# A minibinder against a bacterial DNA repair methyltransferase

The surface that the binder covered on bacterial methylated-DNA–protein-cysteine methyltransferase ran from an exposed strand edge across neighbouring helices and loops. It was rich in arginine and lysine, with hydrophobic patches and a short acidic stretch between them.

Target sequence: MKQAEKDGDLVWATLQTAKGPVRVGWGKQGLSRIELGGSGKDSASIPDELKSLKQDLENFFSGRKTRFKVRLNLTDEPEFTRKVLLACARIPFGETRTYGDLAREVGNPRAARAVGQAMARNPIPVVIPCHRVLGSGGGLGGFGCGLDWKRFLLSLEGVSV

Starting sequence of the 93-residue minibinder: QNILEYDDPKGKKYSDNPDIMKILSYLANIEDSEYSEDEVIELIKNLDKEVLDFLEDQLEDDLDYYKRKLSKKEYKKTKKVADRLLKAVKEAQ

Folding the sequences together gives this model.
């Protein structure tokens, strides 16, 4: 039986970016949440893995090409969503894919709209780079944290939209 | 490219089943799915018992997730669909 990890069970850290604060939530199984524009109280002590991730995120938000090395906690996600998020996670820095590209990658070419829903519910944006997923005409499509954040993230990566 | 580690407690066996992914994608987007409910129910009817047992557990877990994430109105719609899919699973078992 699956047990949901609550926000109160996470260790939290915040970094400041040019666009606003970013909160990072760390659970027993690793990185569980990233909140763009989020606010809240940071934990008094954070594990070394979260300190390292925070530094990598600070480098990313300064505009540097950054490759994240981190354990993800996706155990609470629906199975279709998890599969889509993992396919999204493979999109390299500075590249983009369409929602249809991801649908085909997960073996369900008719599911582009369901892929869009999975992207909107991504608990770990940036590290799982849902901002790199665009509409087939090259448009932004949607973004769970608002299109201003999506444009900002793409601009950090040198991607014109 | 990121170096990401993760647990996959459901295993590739069920994640690689294209019918499971179609059924779960339908529940993920009931308002705008490219599949009809009749197509999804037909897929369910043709699954082996082991796969049906997995699907039942997964539908219940997904429904709990949607209860936490969707508005009350959206959840009522999703629950009605999930209950019909679960009925089909139980009848096929």
């Amino acid at each position: 039986m699956k047990q949901a990890e609550k926000d109160g069970d996470l260790v939290w850290a915040t970094l400041q970016t040019a666009k606003g604060p970013v909160r990072v939530g760390w659970g027993k199984q690793g990185l569980s949440r990233i909140e763009l524009g989020g606010s809240g109280k940071d934990s008094a002590s954070i594990p070394d893995e979260l300190k390292s991730l925070k530094q990598d995120l600070e480098n990313f938000f300064s505009g540097r090409k950054t490759r994240f090395k981190v354990r993800l906690n996706l155990t609470d996600e629906p199975e279709f969503t998890r599969k889509v998020l993992l396919a999204c996670a493979r999109i390299p820095f500075g590249e983009t894919r369409t929602y249809g590209d991801l649908a085909r990658e997960v073996g369900n070419p008719r599911a582009a709209r369901a892929v869009g829903q999975a992207m909107a519910r991504n608990p770990i944006p940036v590290v799982i780079p849902c901002h790199r997923v665009l509409g087939s005409g090259g448009g932004l499509g949607g973004f769970g944290c608002g299109l201003d954040w999506k444009r900002f993230l793409l601009s950090l990566e040198g991607v014109s939209v | 490219q990121n170096i990401l580690e993760y647990d996959d407690p459901k295993g590739k066996k069920y994640s690689d089943n294209p019918d499971i992914m179609k059924i779960l994608s339908y529940l993920a987007n009931i308002e705008d799915s490219e599949y009809s409910e009749d197509e999804v129910i037909e897929l369910i009817k043709n699954l082996d018992k082991e796969v049906l047992d997995f699907l039942e557990d997964q539908l219940e877990d997904d429904l709990d997730y949607y209860k936490r994430k969707l508005s009350k109105k959206e959840y009522k719609k999703t629950k009605k669909v999930a209950d019909r899919l679960l009925k089909a699973v139980k009848e096929a078992q």

Every structure and binding outcome described here was predicted by computation, not measured. Each design was made from, and compared with, the best one so far, called the reference.

## The strand edge and the helical face

The first design combined N2L, near the binder's N terminus, with R68K in helix 4, and predicted binding was weaker. Binder Asn2 had hydrogen-bonded to the backbone of target Phe68 and Val127, which a leucine side chain cannot do, and binder Arg68 had paired with target Asp76. The variant could not be placed reliably, and neither substitution could be singled out.

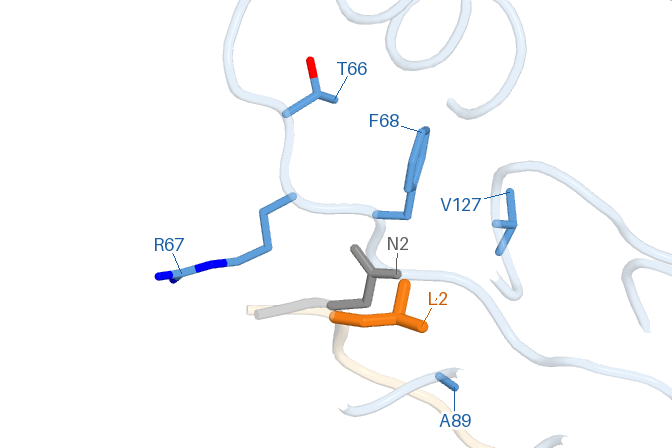
N2L near target Phe68 and Val127, with the old side chain in gray, the new one in orange and target residues in blue. These views use one predicted model apiece and draw its polar contacts as dashes; the discussion ignores those that don't recur across predictions.

A28M, in helix 2, left predicted affinity about the same. The alanine had only grazed target Phe80, Gln117 and Arg121. Methionine reached Gln117, but binder Asn29 lost its contact there, so one interaction may simply have replaced another.

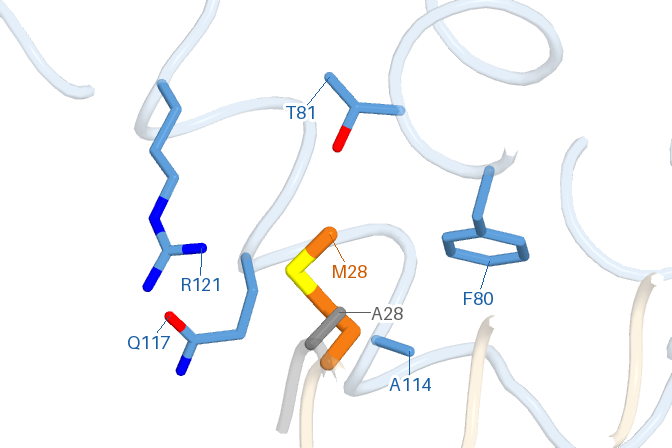
A28M beside target Phe80, Gln117 and Arg121.

D16L in helix 1, together with R68A, gave a large predicted loss. The pair removed salt bridges to target Lys83 and Asp76, respectively, and no dependable binding arrangement emerged. Losing charge pairs at separate sites was a plausible cause.

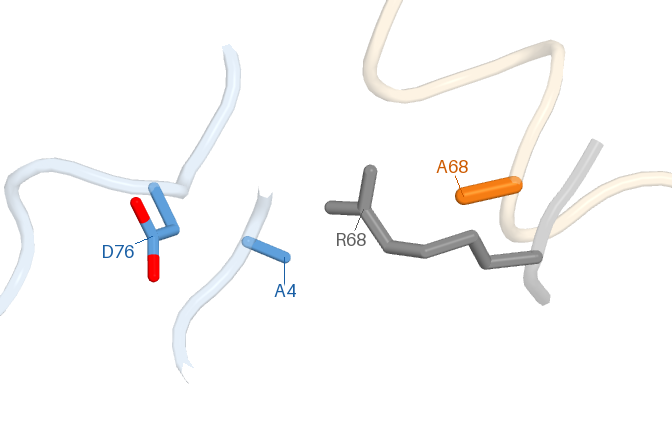
R68A with target Ala4 and Asp76.

With D7I in the loop after the binder's strand and M21Y in helix 2, the modelled interaction became much weaker. Binder Asp7 had formed a salt bridge with target Arg71, while Met21 had lain against target Phe80 and Lys83. Isoleucine has no charge to offer, and a rigid tyrosine ring may fit poorly where flexible methionine sat, but the model was too uncertain to show this.

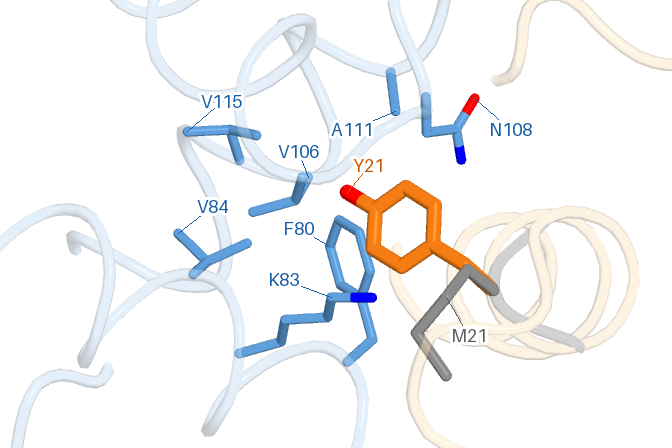
M21Y laid onto the earlier design's pose, near target Phe80, Lys83 and Asn108.

Pairing M21Y with I3W, in the strand, also made predicted affinity far lower. Binder Ile3 had rested on target Arg67 and Lys69 while its backbone paired with Phe68 and Val70. Again the binder found no convincing placement. Suspicion fell on the shared tyrosine, although it was never tested alone.

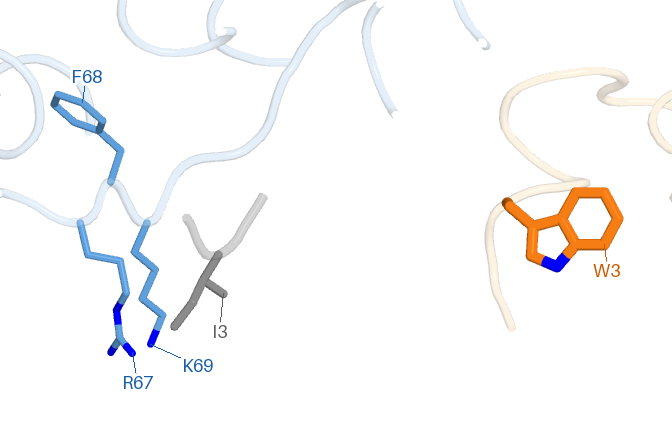
I3W laid onto the earlier design's pose, beside target Arg67, Phe68 and Lys69.

I3E alone produced a predicted gain and became the reference. Glutamate kept the backbone pairing and side-chain packing of isoleucine and added salt bridges to target Arg67 and Lys69, while binder Leu4 gained contact with target Phe68. Alternate side chains along a strand point the same way, so these basic residues lay side by side, and an acid that could reach both probably explained the gain.

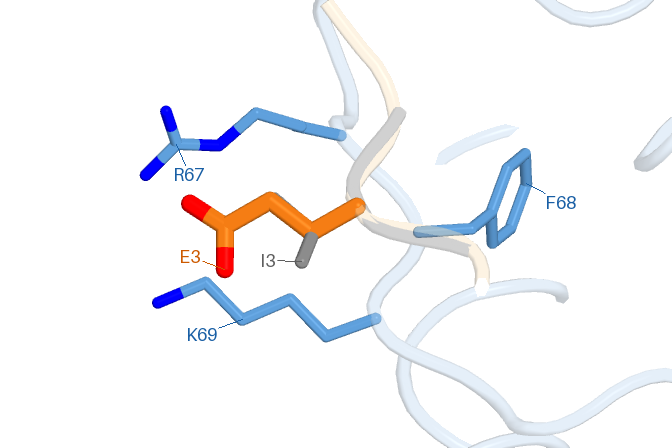
I3E beside target Arg67, Phe68 and Lys69.

## The acidic stretch and the arginine-rich flank

Adding N2D and the helix 4 substitution Q58E made predicted binding stronger, and both were carried forward. The contacts did not explain why. Binder Asp2 kept the hydrogen bond to target Phe68 but lost the one to Val127, and binder Glu58 brought a like charge close to target Glu79.

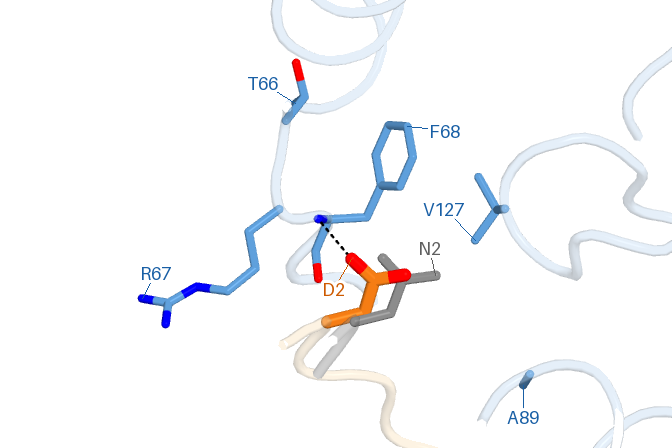
N2D near target Phe68 and Val127.

E34D, in the loop after helix 2, was combined with the reversion E58Q, and predicted affinity was lower. The contacts looked favorable nonetheless: binder Asp34 gained a salt bridge to target Arg113, and Gln58 lay against target Glu79 without charge repulsion. The result hinted that Glu58 was useful but did not isolate it.

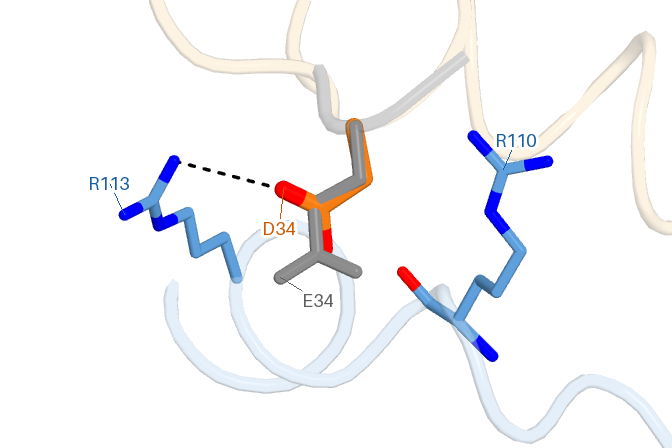
E34D with target Arg110 and Arg113.

E3F with A28M was expected to hurt greatly. Binder Phe3 still touched target Arg67 and Lys69, but both the salt bridges and its backbone pairing disappeared, and neighbouring Asp2 let go of target Phe68. Binder Met28 reached target Ala114 and Gln117, apparently too little to offset a loosened strand.

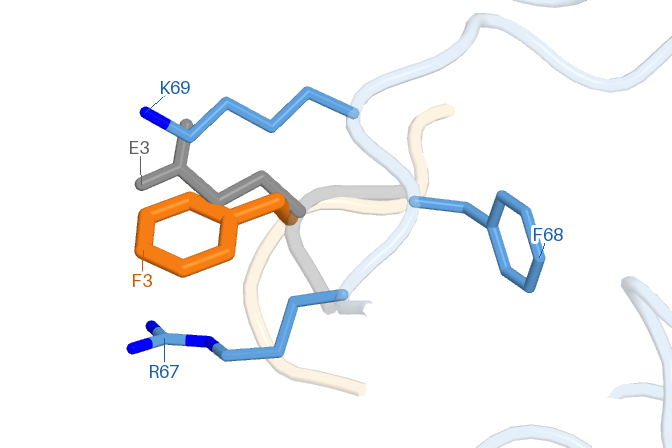
E3F beside target Arg67, Phe68 and Lys69.

Combining A28M with E34D left the modelled interaction essentially unchanged, and neither was kept. Binder Met28 extended alanine's contact with target Phe80 to Ala114 and Gln117, while Asp34 stayed against target Arg110 but lost its backbone hydrogen bond. Small effects may have cancelled, or both substitutions may have mattered little.

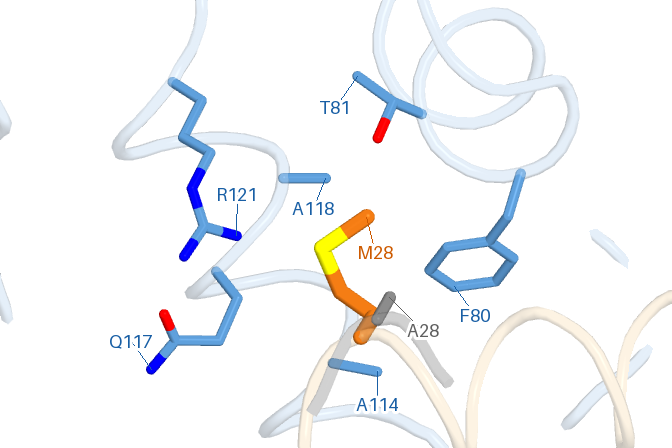
A28M among target Phe80, Ala114 and Gln117.

A large predicted loss followed D7E with S25L, in helix 2. Binder Ser25 had sat against target Phe80 and hydrogen-bonded to Asn108, and leucine is bulkier and lacks the hydroxyl. Glu7 retained the charge that had paired with target Arg71, but on a longer arm. With no trustworthy model of the complex, either could have been responsible.

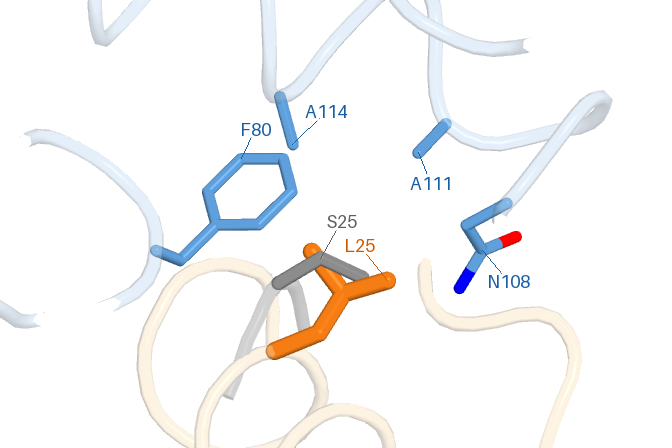
S25L near target Phe80, Asn108 and Ala114.

The adjacent helix 2 substitutions M21V and K22L weakened predicted binding. Binder Val21 still touched target Phe80 and Lys83 but lost the backbone hydrogen bond to Asn108, and Leu22 scarcely reached that asparagine, which lysine had contacted. Short, β-branched valine may have suited this helical site less well than methionine.

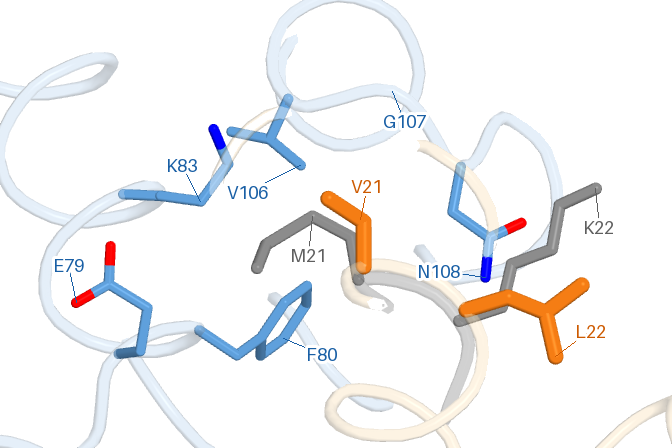
M21V and K22L with target Phe80, Lys83 and Asn108.

## The strand and its hydrophobic neighbours

Predicted affinity fell with E5K, in the strand, plus R68K. Binder Lys5 preserved the backbone pairing with target Val70 and Leu72 but gave up glutamate's salt bridge and packing with Arg71. At binder position 68, a contact with target Ala4 vanished. Putting a positive charge beside an arginine seemed the likelier cost.

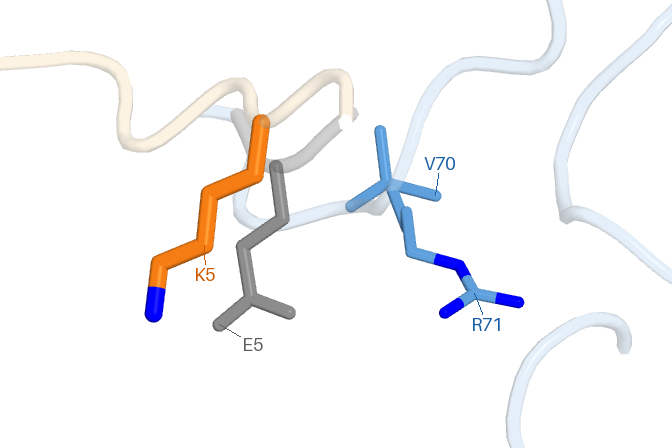
E5K beside target Val70 and Arg71.

Y6F, just past the strand, together with E34D gave a predicted loss. Binder Phe6 kept contact with target Leu86 and added Leu72, and Asp34 held on to target Arg110. These local contacts offered no explanation, although binder Glu3 lost its salt bridge to target Lys69 and binder Asp2 its packing against target Phe68.

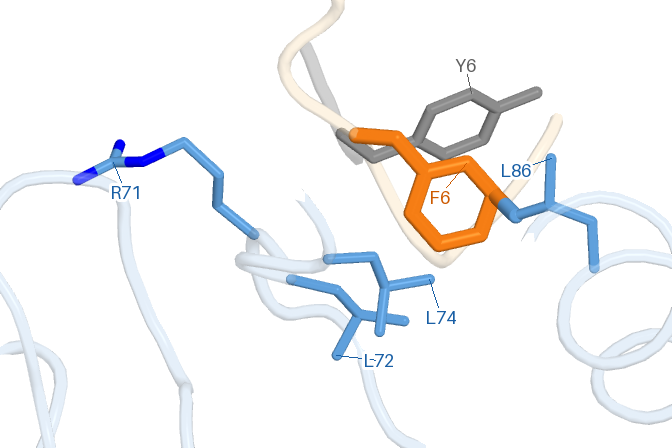
Y6F near target Leu72 and Leu86.

The modelled interaction also weakened with L4F, in the strand, and R68Y. Binder Leu4 had nestled among target Phe68, Leu72 and Val127. The larger ring added Val70 and Ala89 but lost Phe68, while binder Tyr68 made no lasting contact. Shape may have mattered more here than the amount of hydrophobic surface.

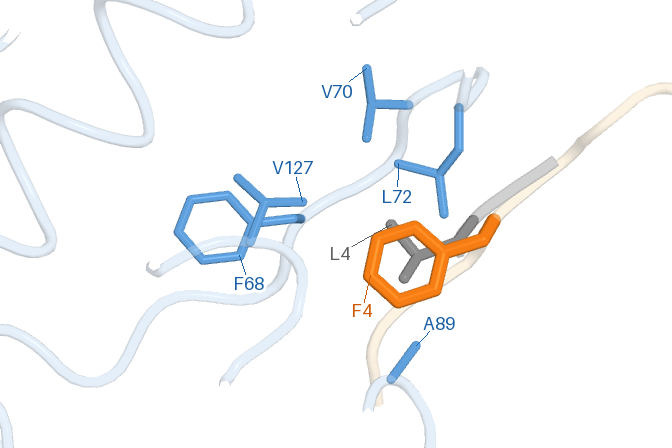
L4F among target Phe68, Val70, Leu72, Ala89 and Val127.

The reversion D2N, made with K22A, raised predicted affinity, and this design became the reference. Binder Asn2 engaged target Phe68 just as aspartate had. Ala22 largely withdrew from target Asn108, and binder Ser25 lost its hydrogen bond there, so the contacts did not account for the gain. Alanine's preference for helices, or less positive charge near a basic surface, might have contributed.

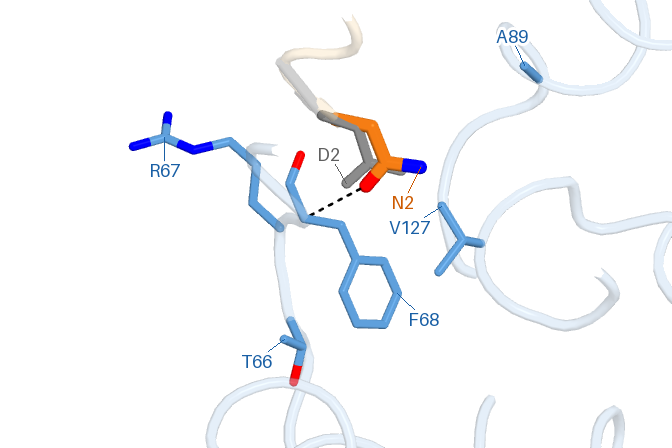
D2N near target Arg67, Phe68 and Val127.

L4Y with E58W made predicted binding much weaker. Like phenylalanine, binder Tyr4 lost target Phe68 while reaching Val70 and Ala89, and it also hydrogen-bonded to the Val127 backbone. Binder Trp58 lost glutamate's hydrogen bond to the backbone of target Glu79, and binder Glu3 its salt bridge to target Arg67. A ring at position 4 may have disturbed the strand, though neither aromatic was tested alone.

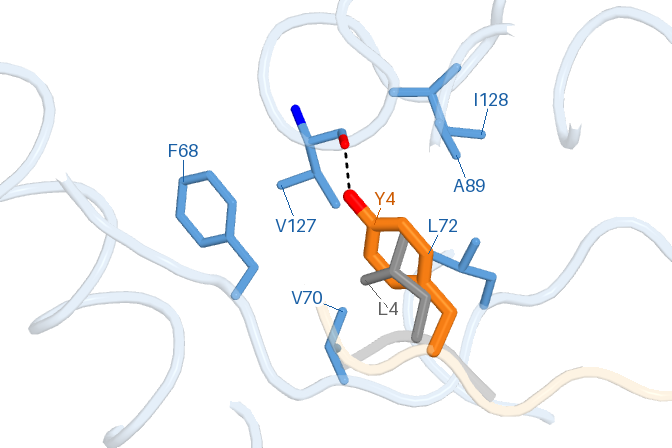
L4Y among target Phe68, Val70, Leu72 and Val127.

E3F and A28M, tried on this newer reference, were again expected to hurt, though less severely. Binder Phe3 kept its backbone pairing this time but lost the salt bridge and packing with target Arg67, while Met28 lay against target Phe80 and Gln117. Since A28M alone had been neutral earlier, the missing glutamate was the more probable cause.

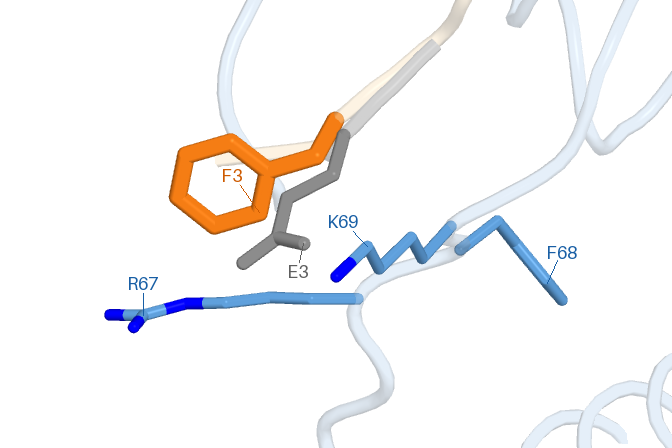
E3F with target Arg67, Phe68 and Lys69.

## The interface as a whole

The best design carried I3E, K22A and Q58E, with position 2 back at asparagine. Its predicted binding was far stronger than that of the start, and its interface was modelled with confidence.

Final sequence: QNELEYDDPKGKKYSDNPDIMAILSYLANIEDSEYSEDEVIELIKNLDKEVLDFLEDELEDDLDYYKRKLSKKEYKKTKKVADRLLKAVKEAQ

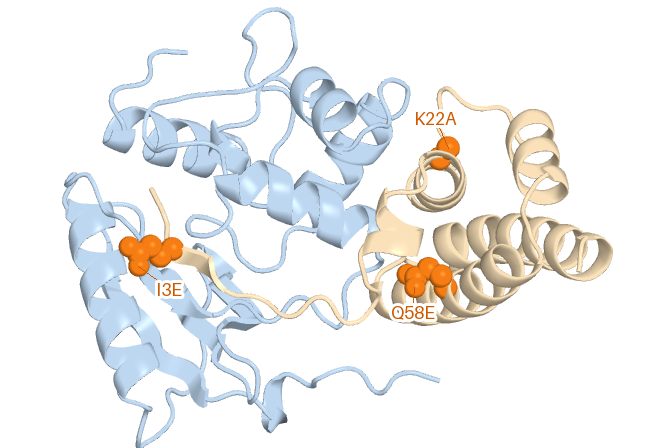
The final complex, with the target in pale blue, the binder in pale orange and the side chains changed by I3E, K22A and Q58E as orange spheres.

The predictions favored a binder strand that paired with the backbone of target Phe68, Val70 and Leu72 and offered acids to the basic residues between them. Glutamate at binder position 3, facing target Arg67 and Lys69, had the clearest support. Evidence from paired substitutions also favored Glu5 and Asp7 near target Arg71, with leucine at position 4 on the hydrophobic side and tyrosine at 6.

Across the helical face, the favored binder kept Asp16 against target Lys83, flexible Met21 and small Ser25 against target Phe80, and acidic residues facing target Arg110 and Arg113. Binder Ala22 and Glu58 belonged to the best combination without being proven individually, and every design that replaced Arg68, always alongside another substitution, showed a predicted loss. Methionine at 28 brought no predicted benefit. The models argued against designs with aromatic rings at binder positions 3, 4 or 21, lysine at 5, or leucine in place of the polar residues at 16 and 25.